The target is the acyl carrier protein from Paenibacillus; the sequence shown may be one domain of it.

Target sequence: MNITTIVEDAIRKVLEVPENHPLNEGLLENGINSLRFIQLVIELELQLDIEFSDEYLSEDNLSTITIEEFSNYIINNFGISNQG

Starting binder, a 94-residue minibinder: SNNRPLTKKEKEVKAEIKKVAKKVLKKIKDPEVAKGFAYNVELLGKLHDPRKQLKGGILYNKLLAKDQANKDPKLAKALKETVKIFKKLQKRLN

Folding the sequences together gives this model.
Amino acid sequence: MNITTIVEDAIRKVLEVPENHPLNEGLLENGINSLRFIQLVIELELQLDIEFSDEYLSEDNLSTITIEEFSNYIINNFGISNQG
Amino acid sequence: SNNRPLTKKEKEVKAEIKKVAKKVLKKIKDPEVAKGFAYNVELLGKLHDPRKQLKGGILYNKLLAKDQANKDPKLAKALKETVKIFKKLQKRLN
Repeated sequence: MNITTIVEDAIRKVLEVPENHPLNEGLLENGINSLRFIQLVIELELQLDIEFSDEYLSEDNLSTITIEEFSNYIINNFGISNQG
Repeated sequence: SNNRPLTKKEKEVKAEIKKVAKKVLKKIKDPEVAKGFAYNVELLGKLHDPRKQLKGGILYNKLLAKDQANKDPKLAKALKETVKIFKKLQKRLN
């Protein structure tokens, strides 16, 4: 399981772009505003069977967070191990 | 678990969420806003547990109401009313 790849694919779903669409480093740079971020979160909650906290879902994080940082947050806060 | 049977009350709450969301969707004039709202309703509907569905619905409707406050104040008011309805539904499940 590669969490960064799962996050990237979910971003592409929310943006309605092709599977191989190149992504910028930042969530906001890619067009993930606060409303799209909620859609991204729900997509990931469904796929990973996790629940993001209300505190983390605040808008304050979106302006600067990268895909890598968001992926690392998921790994660290939900105890998801990389497999293989 | 996602496969556990829902109680009668949980089924009723999921039906009420869908009913309220359909009413709000009909009030959305901007097609891009309607598309985003409909997608969110679809995703939330996939959540088995109505408590998780309500939590996500409250958050999305709050954020959309804030986004629409100057653009479509009547819709923003309807979204705030939806949040109140969802909070009442949360209490029914307690």

Every structure and every binding outcome below comes from computation; none has been measured at the bench.

Round 1. The binder is altered by p.Tyr60Asp. Its predicted grip on the target is thereby loosened. Tyr60 sits on the binder's helix 3, where its ring lies against Leu35, Ile38 and Gln39 of the target. Asp60 keeps only Ile38, and the whole pose shifts. Binder Asn40 picks up hydrogen bonds to Gln39 and to the backbone of Leu35, but binder Lys35 loses its salt bridge with target Glu16, and the backbone of binder Gly36 loses its hydrogen bond to Gln39. A small charged side chain is probably a poor replacement for a broad ring beside Leu35 and Ile38. The starting design remains the baseline.

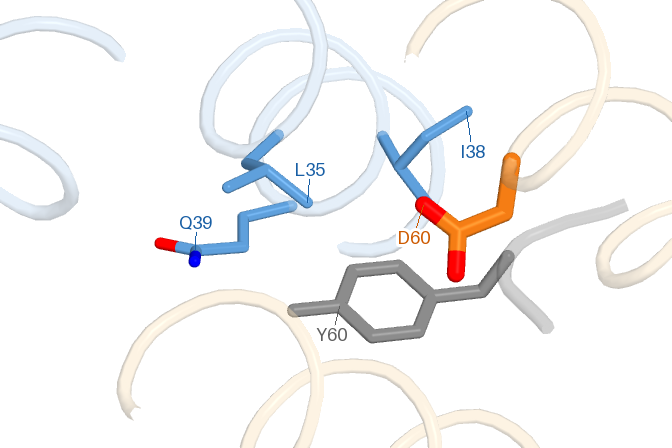
Close-up of p.Tyr60Asp, with the old side chain in gray, the new one in orange and target residues Leu35, Ile38 and Gln39 in blue. In every panel, a dashed line is a polar contact in that particular model; the text follows the consensus of the predictions, so the two can differ.

Round 2. Adding p.Lys46Gly to the binder should make binding much weaker. Lys46 is near the end of the binder's helix 2, and the carbon chain of its side chain rests on target Leu46. Glycine has no side chain to offer there, and the model no longer places the binder on the target with any certainty. The lost contact and glycine's tendency to loosen helices may both contribute. The change is dropped and the baseline stands.

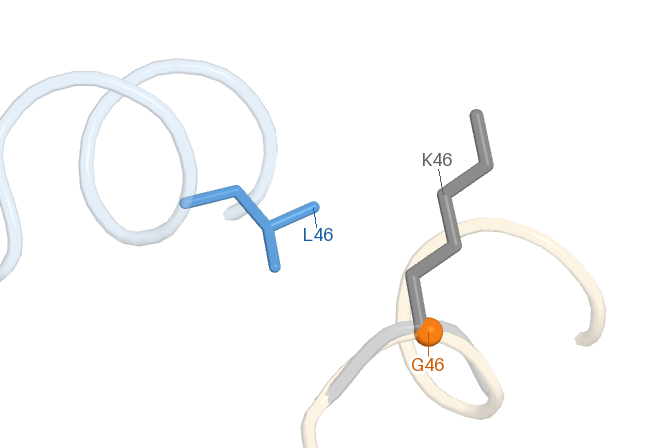
Close-up of p.Lys46Gly, the variant laid onto the earlier design's pose, with target residue Leu46 drawn.

Round 3. All told, the p.Leu63Ile variant is predicted to bind the target far more strongly. Residue 63 is on the binder's helix 3. As leucine it touches target Leu35 and Ile38; as isoleucine it keeps both and adds Ser34. The two side chains are equally greasy and equal in size, so the gain presumably comes from shape, with the branched isoleucine fitting this spot better. One less welcome feature appears elsewhere: binder Lys46 now lies near target Lys13, two positive charges together. The change is kept, and the baseline now carries Ile63.

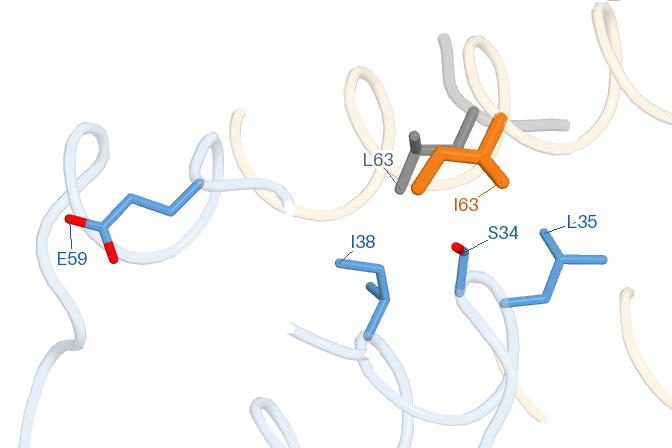
Close-up of p.Leu63Ile, with target residues Ser34, Leu35, Ile38 and Glu59 drawn.

Round 4. The p.Asn2His/p.Leu43Met variant — drop; it is predicted to bind the target much worse. Asn2, in a loop near the binder's start, only grazes target Asp49. Leu43, on helix 2, is more engaged, lying against target Gln39 and Ile42. With both changes in place the model gives no trustworthy position for either residue, so there are no new contacts to compare. The two changes arrive together, and this round cannot say which does the harm. The baseline is unchanged.

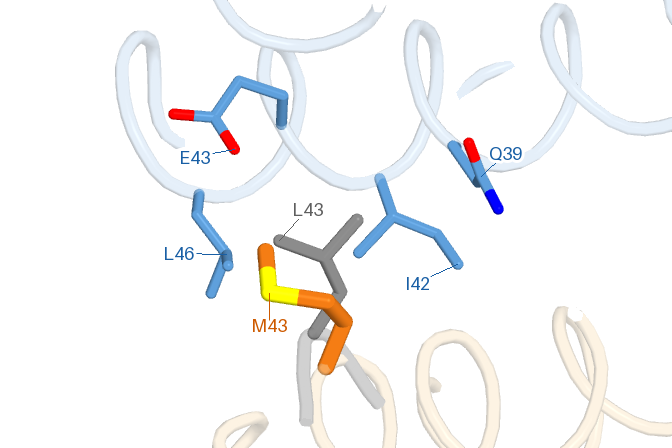
Close-up of p.Leu43Met, with target residues Gln39, Ile42, Glu43 and Leu46 drawn.

Round 5. Predicted binding with p.Asp67Glu holds. Asp67 lies toward the end of the binder's helix 3 and has no lasting contact with the target in the current baseline. Glutamate carries the same negative charge on a longer side chain, and it reaches target Leu35. The close approach of binder Lys46 to target Lys13 also disappears. Neither difference moves the prediction noticeably; a charged side chain touching a greasy leucine probably earns little. The baseline keeps Asp67.

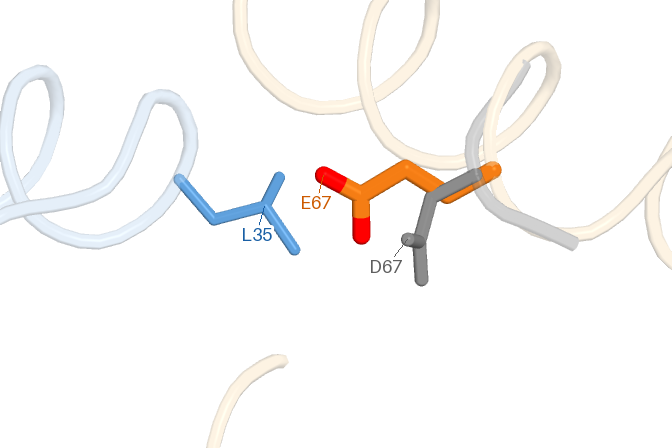
Close-up of p.Asp67Glu, with target residue Leu35 drawn.

Round 6. In our computational screen, p.Tyr39Leu/p.Ile63Leu was predicted to weaken binding greatly. Tyr39, on the binder's helix 2, lies against target Val14 and Gln39; Ile63, on helix 3, touches Ser34, Leu35 and Ile38. The first change removes an aromatic ring and its hydroxyl, while the second restores the leucine of the starting design. The predicted placement becomes unreliable for both. Returning to Leu63 would be expected to cost something, given round 3, but the share due to Tyr39 cannot be separated out. The baseline stays put.

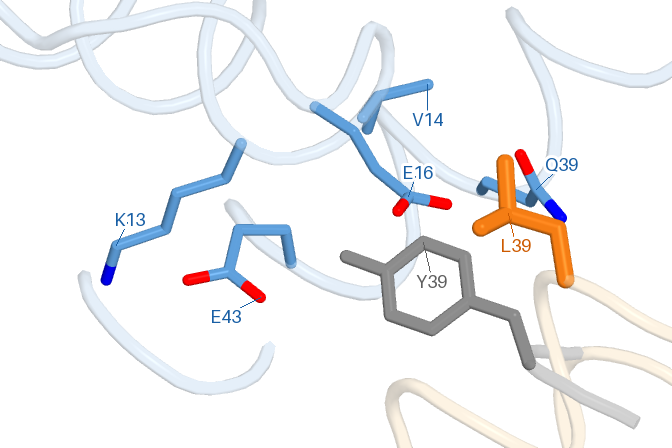
Close-up of p.Tyr39Leu, with target residues Lys13, Val14, Glu16, Gln39 and Glu43 drawn.

Round 7. The binder is altered by p.Tyr60Arg/p.Leu64Pro. Its predicted grip on the target is thereby greatly loosened. Both positions are on helix 3, one turn apart. Tyr60 covers target Leu35, Ile38 and Gln39, and Leu64 adds to the cover over Leu35. The changes put a positive charge at the first position and a proline, which usually disrupts a helix, at the second. No reliable docked arrangement survives. Either change could plausibly be damaging, and the pair does not reveal which matters more. The baseline is retained.

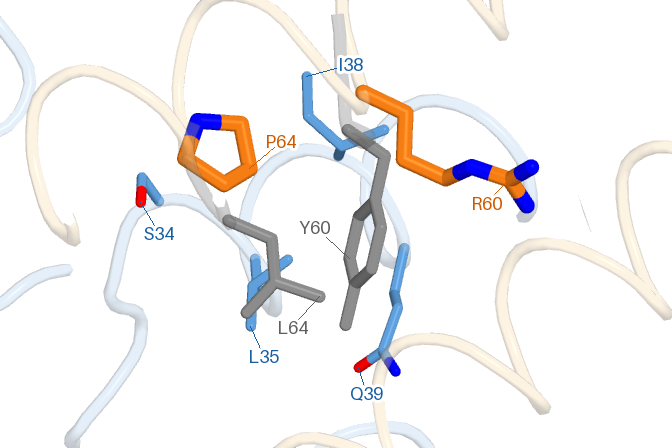
Close-up of p.Tyr60Arg and p.Leu64Pro, with target residues Ser34, Leu35, Ile38 and Gln39 drawn.

Round 8. Adding p.Tyr60Phe to the binder should make binding much weaker. This change stands alone and is a small one: the ring stays and only the hydroxyl goes. Tyr60 touches target Leu35, Ile38 and Gln39, and Gln39 is the polar member of that group. Once the hydroxyl is gone, the model loses confidence in where the binder sits. The likely inference is that position 60 needs some polarity as well as a ring, although no hydrogen bond from Tyr60 to the target is seen. Tyr60 stays in the baseline.

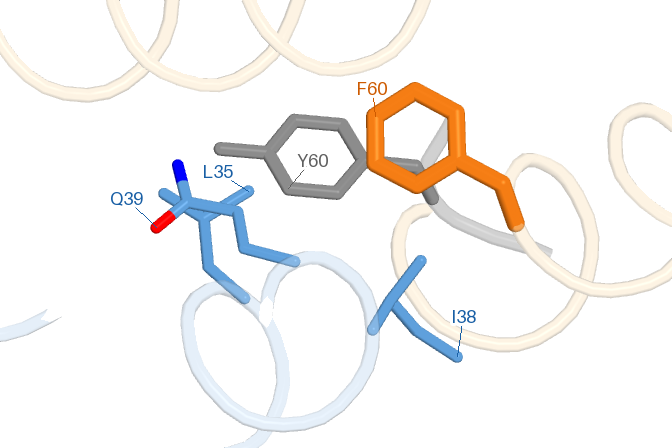
Close-up of p.Tyr60Phe, with target residues Leu35, Ile38 and Gln39 drawn.

Round 9. All told, the p.Gly56Tyr variant is predicted to bind the target more strongly. Gly56, on the binder's helix 3, does little more than brush target Ile38. Tyr56 lies against Ile38, Val41, Ile42, Glu45 and Leu57, and forms a hydrogen bond to Glu45. Binder Leu44 gives up its contact with Ile42 in return. A large aromatic side chain probably fills a greasy area that glycine leaves uncovered. The change is kept, and the baseline now has Tyr56 and Ile63.

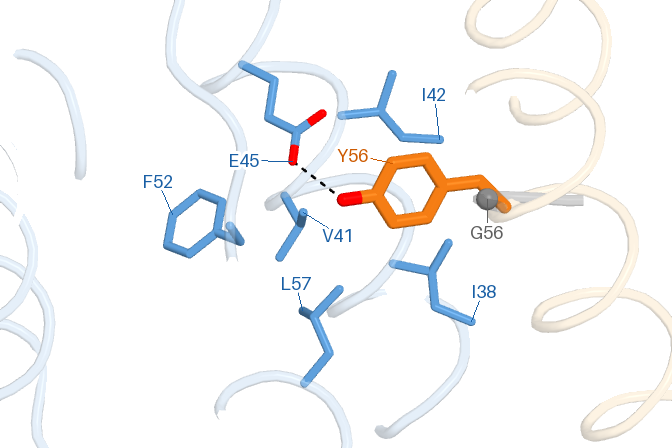
Close-up of p.Gly56Tyr, with target residues Ile38, Val41, Ile42, Glu45, Phe52 and Leu57 drawn.

Round 10. The p.Leu47Ala/p.Tyr60Phe variant — drop; it is predicted to bind the target much worse. Leu47, in the loop after helix 2, rests on target Ile42 and Leu46; the shorter alanine has only a faint touch on Leu46. Phe60 keeps Leu35 and Ile38 but loses Gln39. Binder Lys46 also comes away from Leu46, and binder Lys52 from Glu51. Tyr60Phe alone was costly in round 8, so it probably contributes here, while the effect of Leu47Ala remains unisolated. The baseline is unchanged.

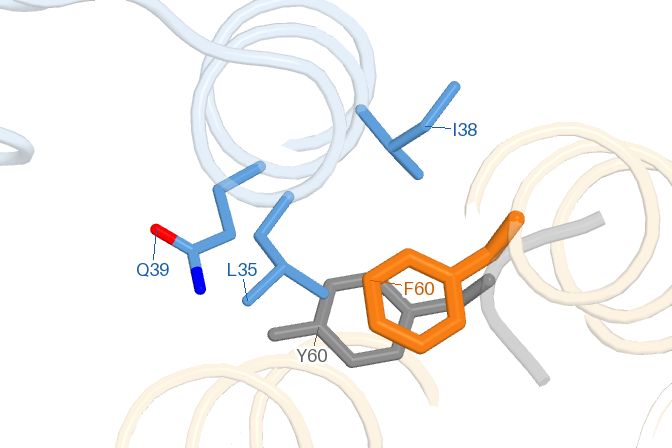
Close-up of p.Tyr60Phe, with target residues Leu35, Ile38 and Gln39 drawn.

Round 11. Predicted binding with p.Asp67Glu holds. This is the change from round 5, now tried beside Tyr56. Again Asp67 has no steady partner on the target, and again Glu67 reaches Leu35. The charge is the same and the added contact seems to be worth little in either setting. The baseline keeps Asp67.

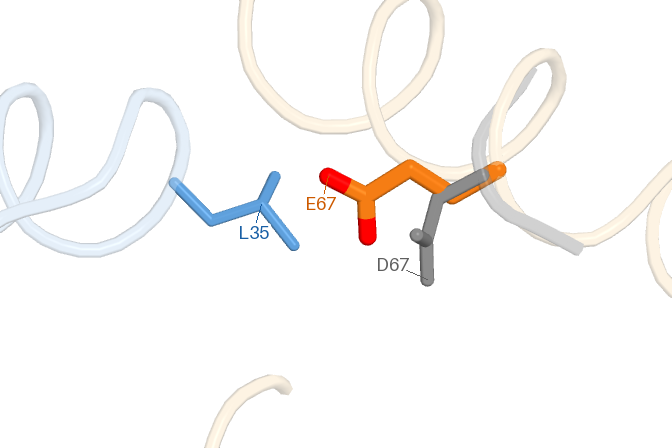
Close-up of p.Asp67Glu in the newer baseline, with target residue Leu35 drawn.

Round 12. In our computational screen, p.Leu59Ala/p.Ile63Leu was predicted to weaken binding. Leu59, on the binder's helix 3, lies against target Ile38; alanine there makes only slight contact with Ile38 and Leu57. Leu63 touches Ser34, Leu35 and Ile38, one residue more than Ile63 does in this baseline, and binder Lys35 gains contact with Glu16. Those gains do not rescue the design. Shrinking residue 59 probably removes useful greasy surface, but the pair leaves the blame shared. The baseline stands.

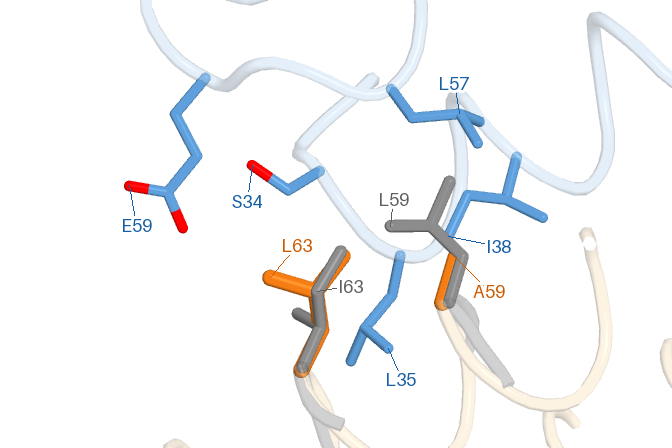
Close-up of p.Leu59Ala and p.Ile63Leu, with target residues Ser34, Leu35, Ile38, Leu57 and Glu59 drawn.

Round 13. The binder is altered by p.Lys35Arg. Its predicted grip on the target is thereby kept as it was. Lys35, on the binder's helix 2, forms a salt bridge with target Glu16, and Arg35 forms the same one. Both side chains are long and positively charged, which probably explains why the exchange is neutral. The baseline keeps Lys35.

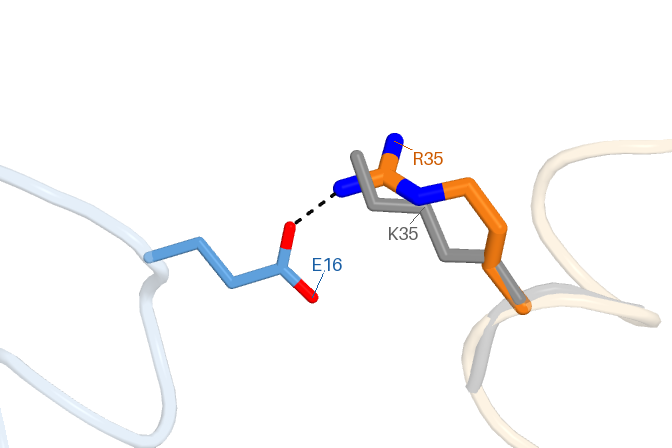
Close-up of p.Lys35Arg, with target residue Glu16 drawn.

Round 14. Adding p.Leu43Glu to the binder should make binding no different. Leu43 touches target Gln39, Ile42 and Glu43. Glu43 of the binder still lies against Gln39 and Ile42, but it brings a negative charge close to the target's own Glu43, and binder Tyr39 loses its hydrogen bond to that residue. Those contacts would suggest a penalty, yet none is predicted, and they do not explain why. The baseline keeps Leu43.

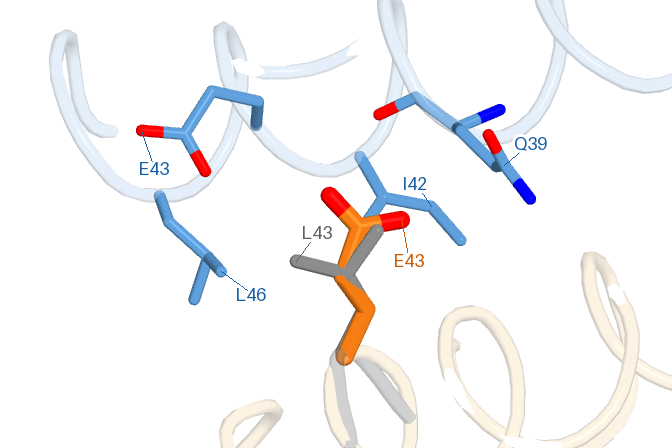
Close-up of p.Leu43Glu, with target residues Gln39, Ile42, Glu43 and Leu46 drawn.

Round 15. All told, the p.Lys52Tyr/p.Leu64Ala variant is predicted to bind the target more weakly. Lys52, on the binder's helix 3, lies along target Glu51; Tyr52 does too, and adds a hydrogen bond to it. Ala64 still touches Leu35, as Leu64 does, but with a smaller side chain. The exchange at 52 gives up a positive charge facing a negative one, and the exchange at 64 gives up greasy bulk. Either loss could matter, and the round does not separate them. The baseline is unchanged.

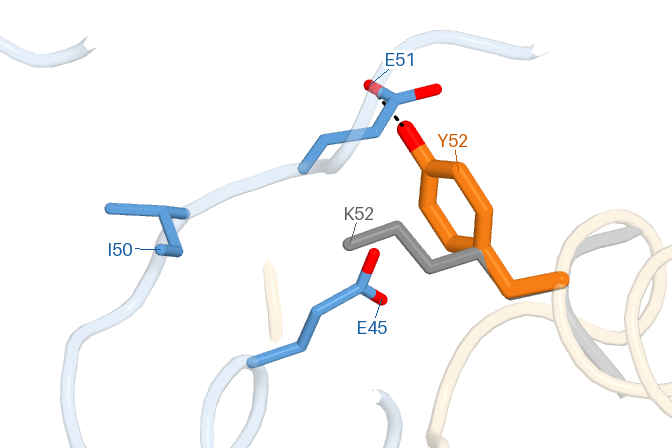
Close-up of p.Lys52Tyr, with target residues Glu45, Ile50 and Glu51 drawn.

Round 16. The p.Leu43Ile variant — drop; it is predicted to bind the target worse. Ile43 keeps target Gln39 and Ile42 but loses Glu43. Isoleucine is as greasy as leucine, so polarity is not the issue; shape may be. The contacts alone do not settle it, since Glu at this position is predicted to be harmless. Leu43 remains in the baseline.

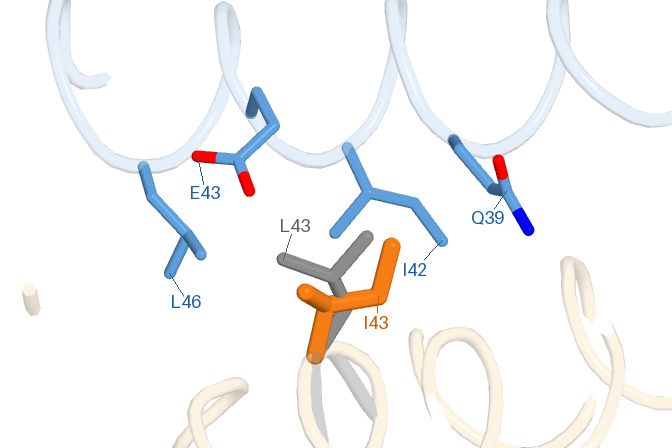
Close-up of p.Leu43Ile, with target residues Gln39, Ile42, Glu43 and Leu46 drawn.

Round 17. Predicted binding with p.Tyr56Phe/p.Leu59Met improves. Phe56 touches the same five target residues as Tyr56, namely Ile38, Val41, Ile42, Glu45 and Leu57, but without the hydrogen bond to Glu45. Met59 keeps Ile38 and adds Leu57. Binder Lys55 loses a hydrogen bond to the backbone of Phe52. The extra greasy contact from methionine may help, though the two changes are not tested apart. Both are kept, and the baseline now has Phe56, Met59 and Ile63.

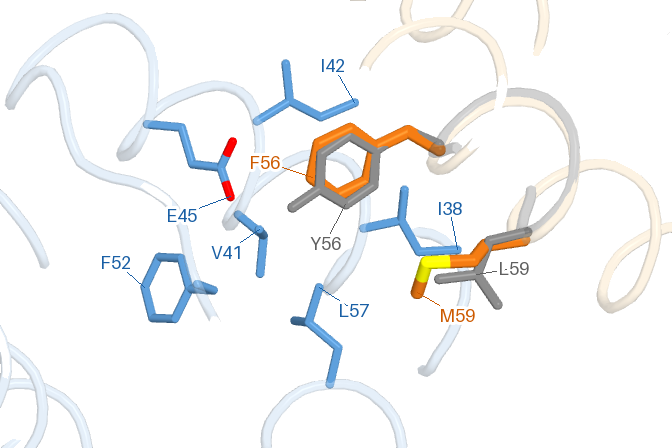
Close-up of p.Tyr56Phe and p.Leu59Met, with target residues Ile38, Val41, Ile42, Glu45, Phe52 and Leu57 drawn.

Round 18. In our computational screen, p.Phe56Met was predicted to weaken binding. Met56 still lies against target Val41, Ile42 and Leu57 but loses Ile38 and Glu45. Methionine is greasy too, so the likely shortfall is the broad, flat ring. The change is dropped.

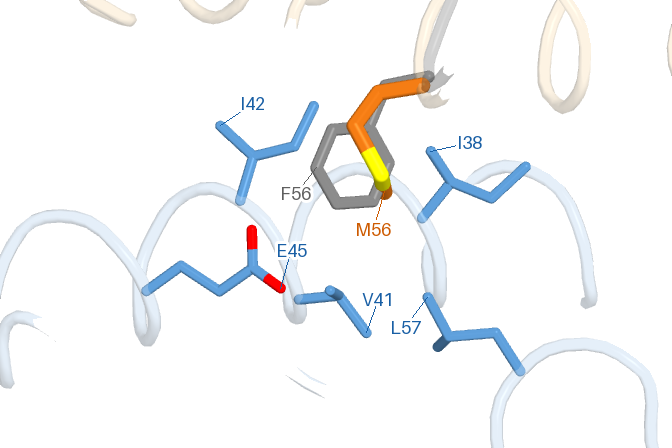
Close-up of p.Phe56Met, with target residues Ile38, Val41, Ile42, Glu45 and Leu57 drawn.

The best design overall is therefore the baseline set in round 17: the starting binder with p.Gly56Phe/p.Leu59Met/p.Leu63Ile. It is predicted to bind far better than the start.

Final binder: SNNRPLTKKEKEVKAEIKKVAKKVLKKIKDPEVAKGFAYNVELLGKLHDPRKQLKFGIMYNKILAKDQANKDPKLAKALKETVKIFKKLQKRLN

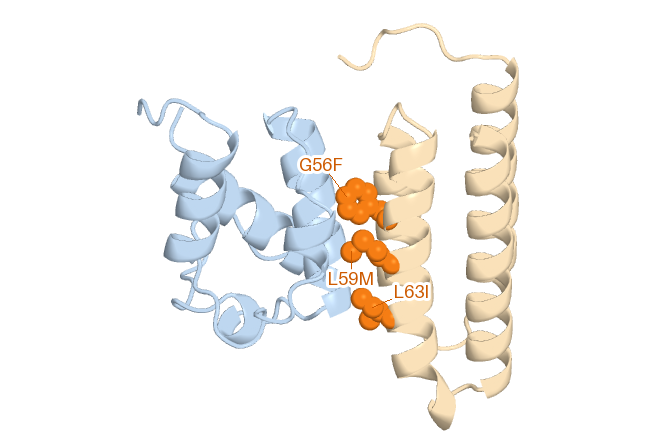
The whole final complex, with the target in pale blue, the binder in pale orange and the side chains that differ from the start as orange spheres.

What this target wants, as far as the predictions go, is a greasy face on the binder's helix 3 set against target Leu35, Ile38, Val41, Ile42 and Leu57, with charged and polar contacts around it. Position 56 favors a large aromatic: tyrosine improves on glycine, and methionine falls short of phenylalanine. Position 60 favors tyrosine specifically, since phenylalanine alone is costly and aspartate is worse too. Position 63 favors isoleucine over leucine, shown cleanly once and consistent with two paired rounds. Position 59 seems to suit a long greasy side chain such as methionine, and position 64 probably wants to stay leucine, but both were only tested in pairs.

On helix 2, position 35 needs a long positive side chain facing Glu16, and lysine or arginine serves. Position 46 should not be glycine. Position 43 accepts leucine or glutamate but not isoleucine, a pattern the contacts leave unexplained. Tyr39, Leu47 and Lys52 are best left alone, with the caution that their changes always came with others. Position 67 tolerates aspartate or glutamate equally.

The predictions advise against putting charge at position 60, opening gaps in the greasy face, or placing proline within helix 3, though proline was tried only alongside another change.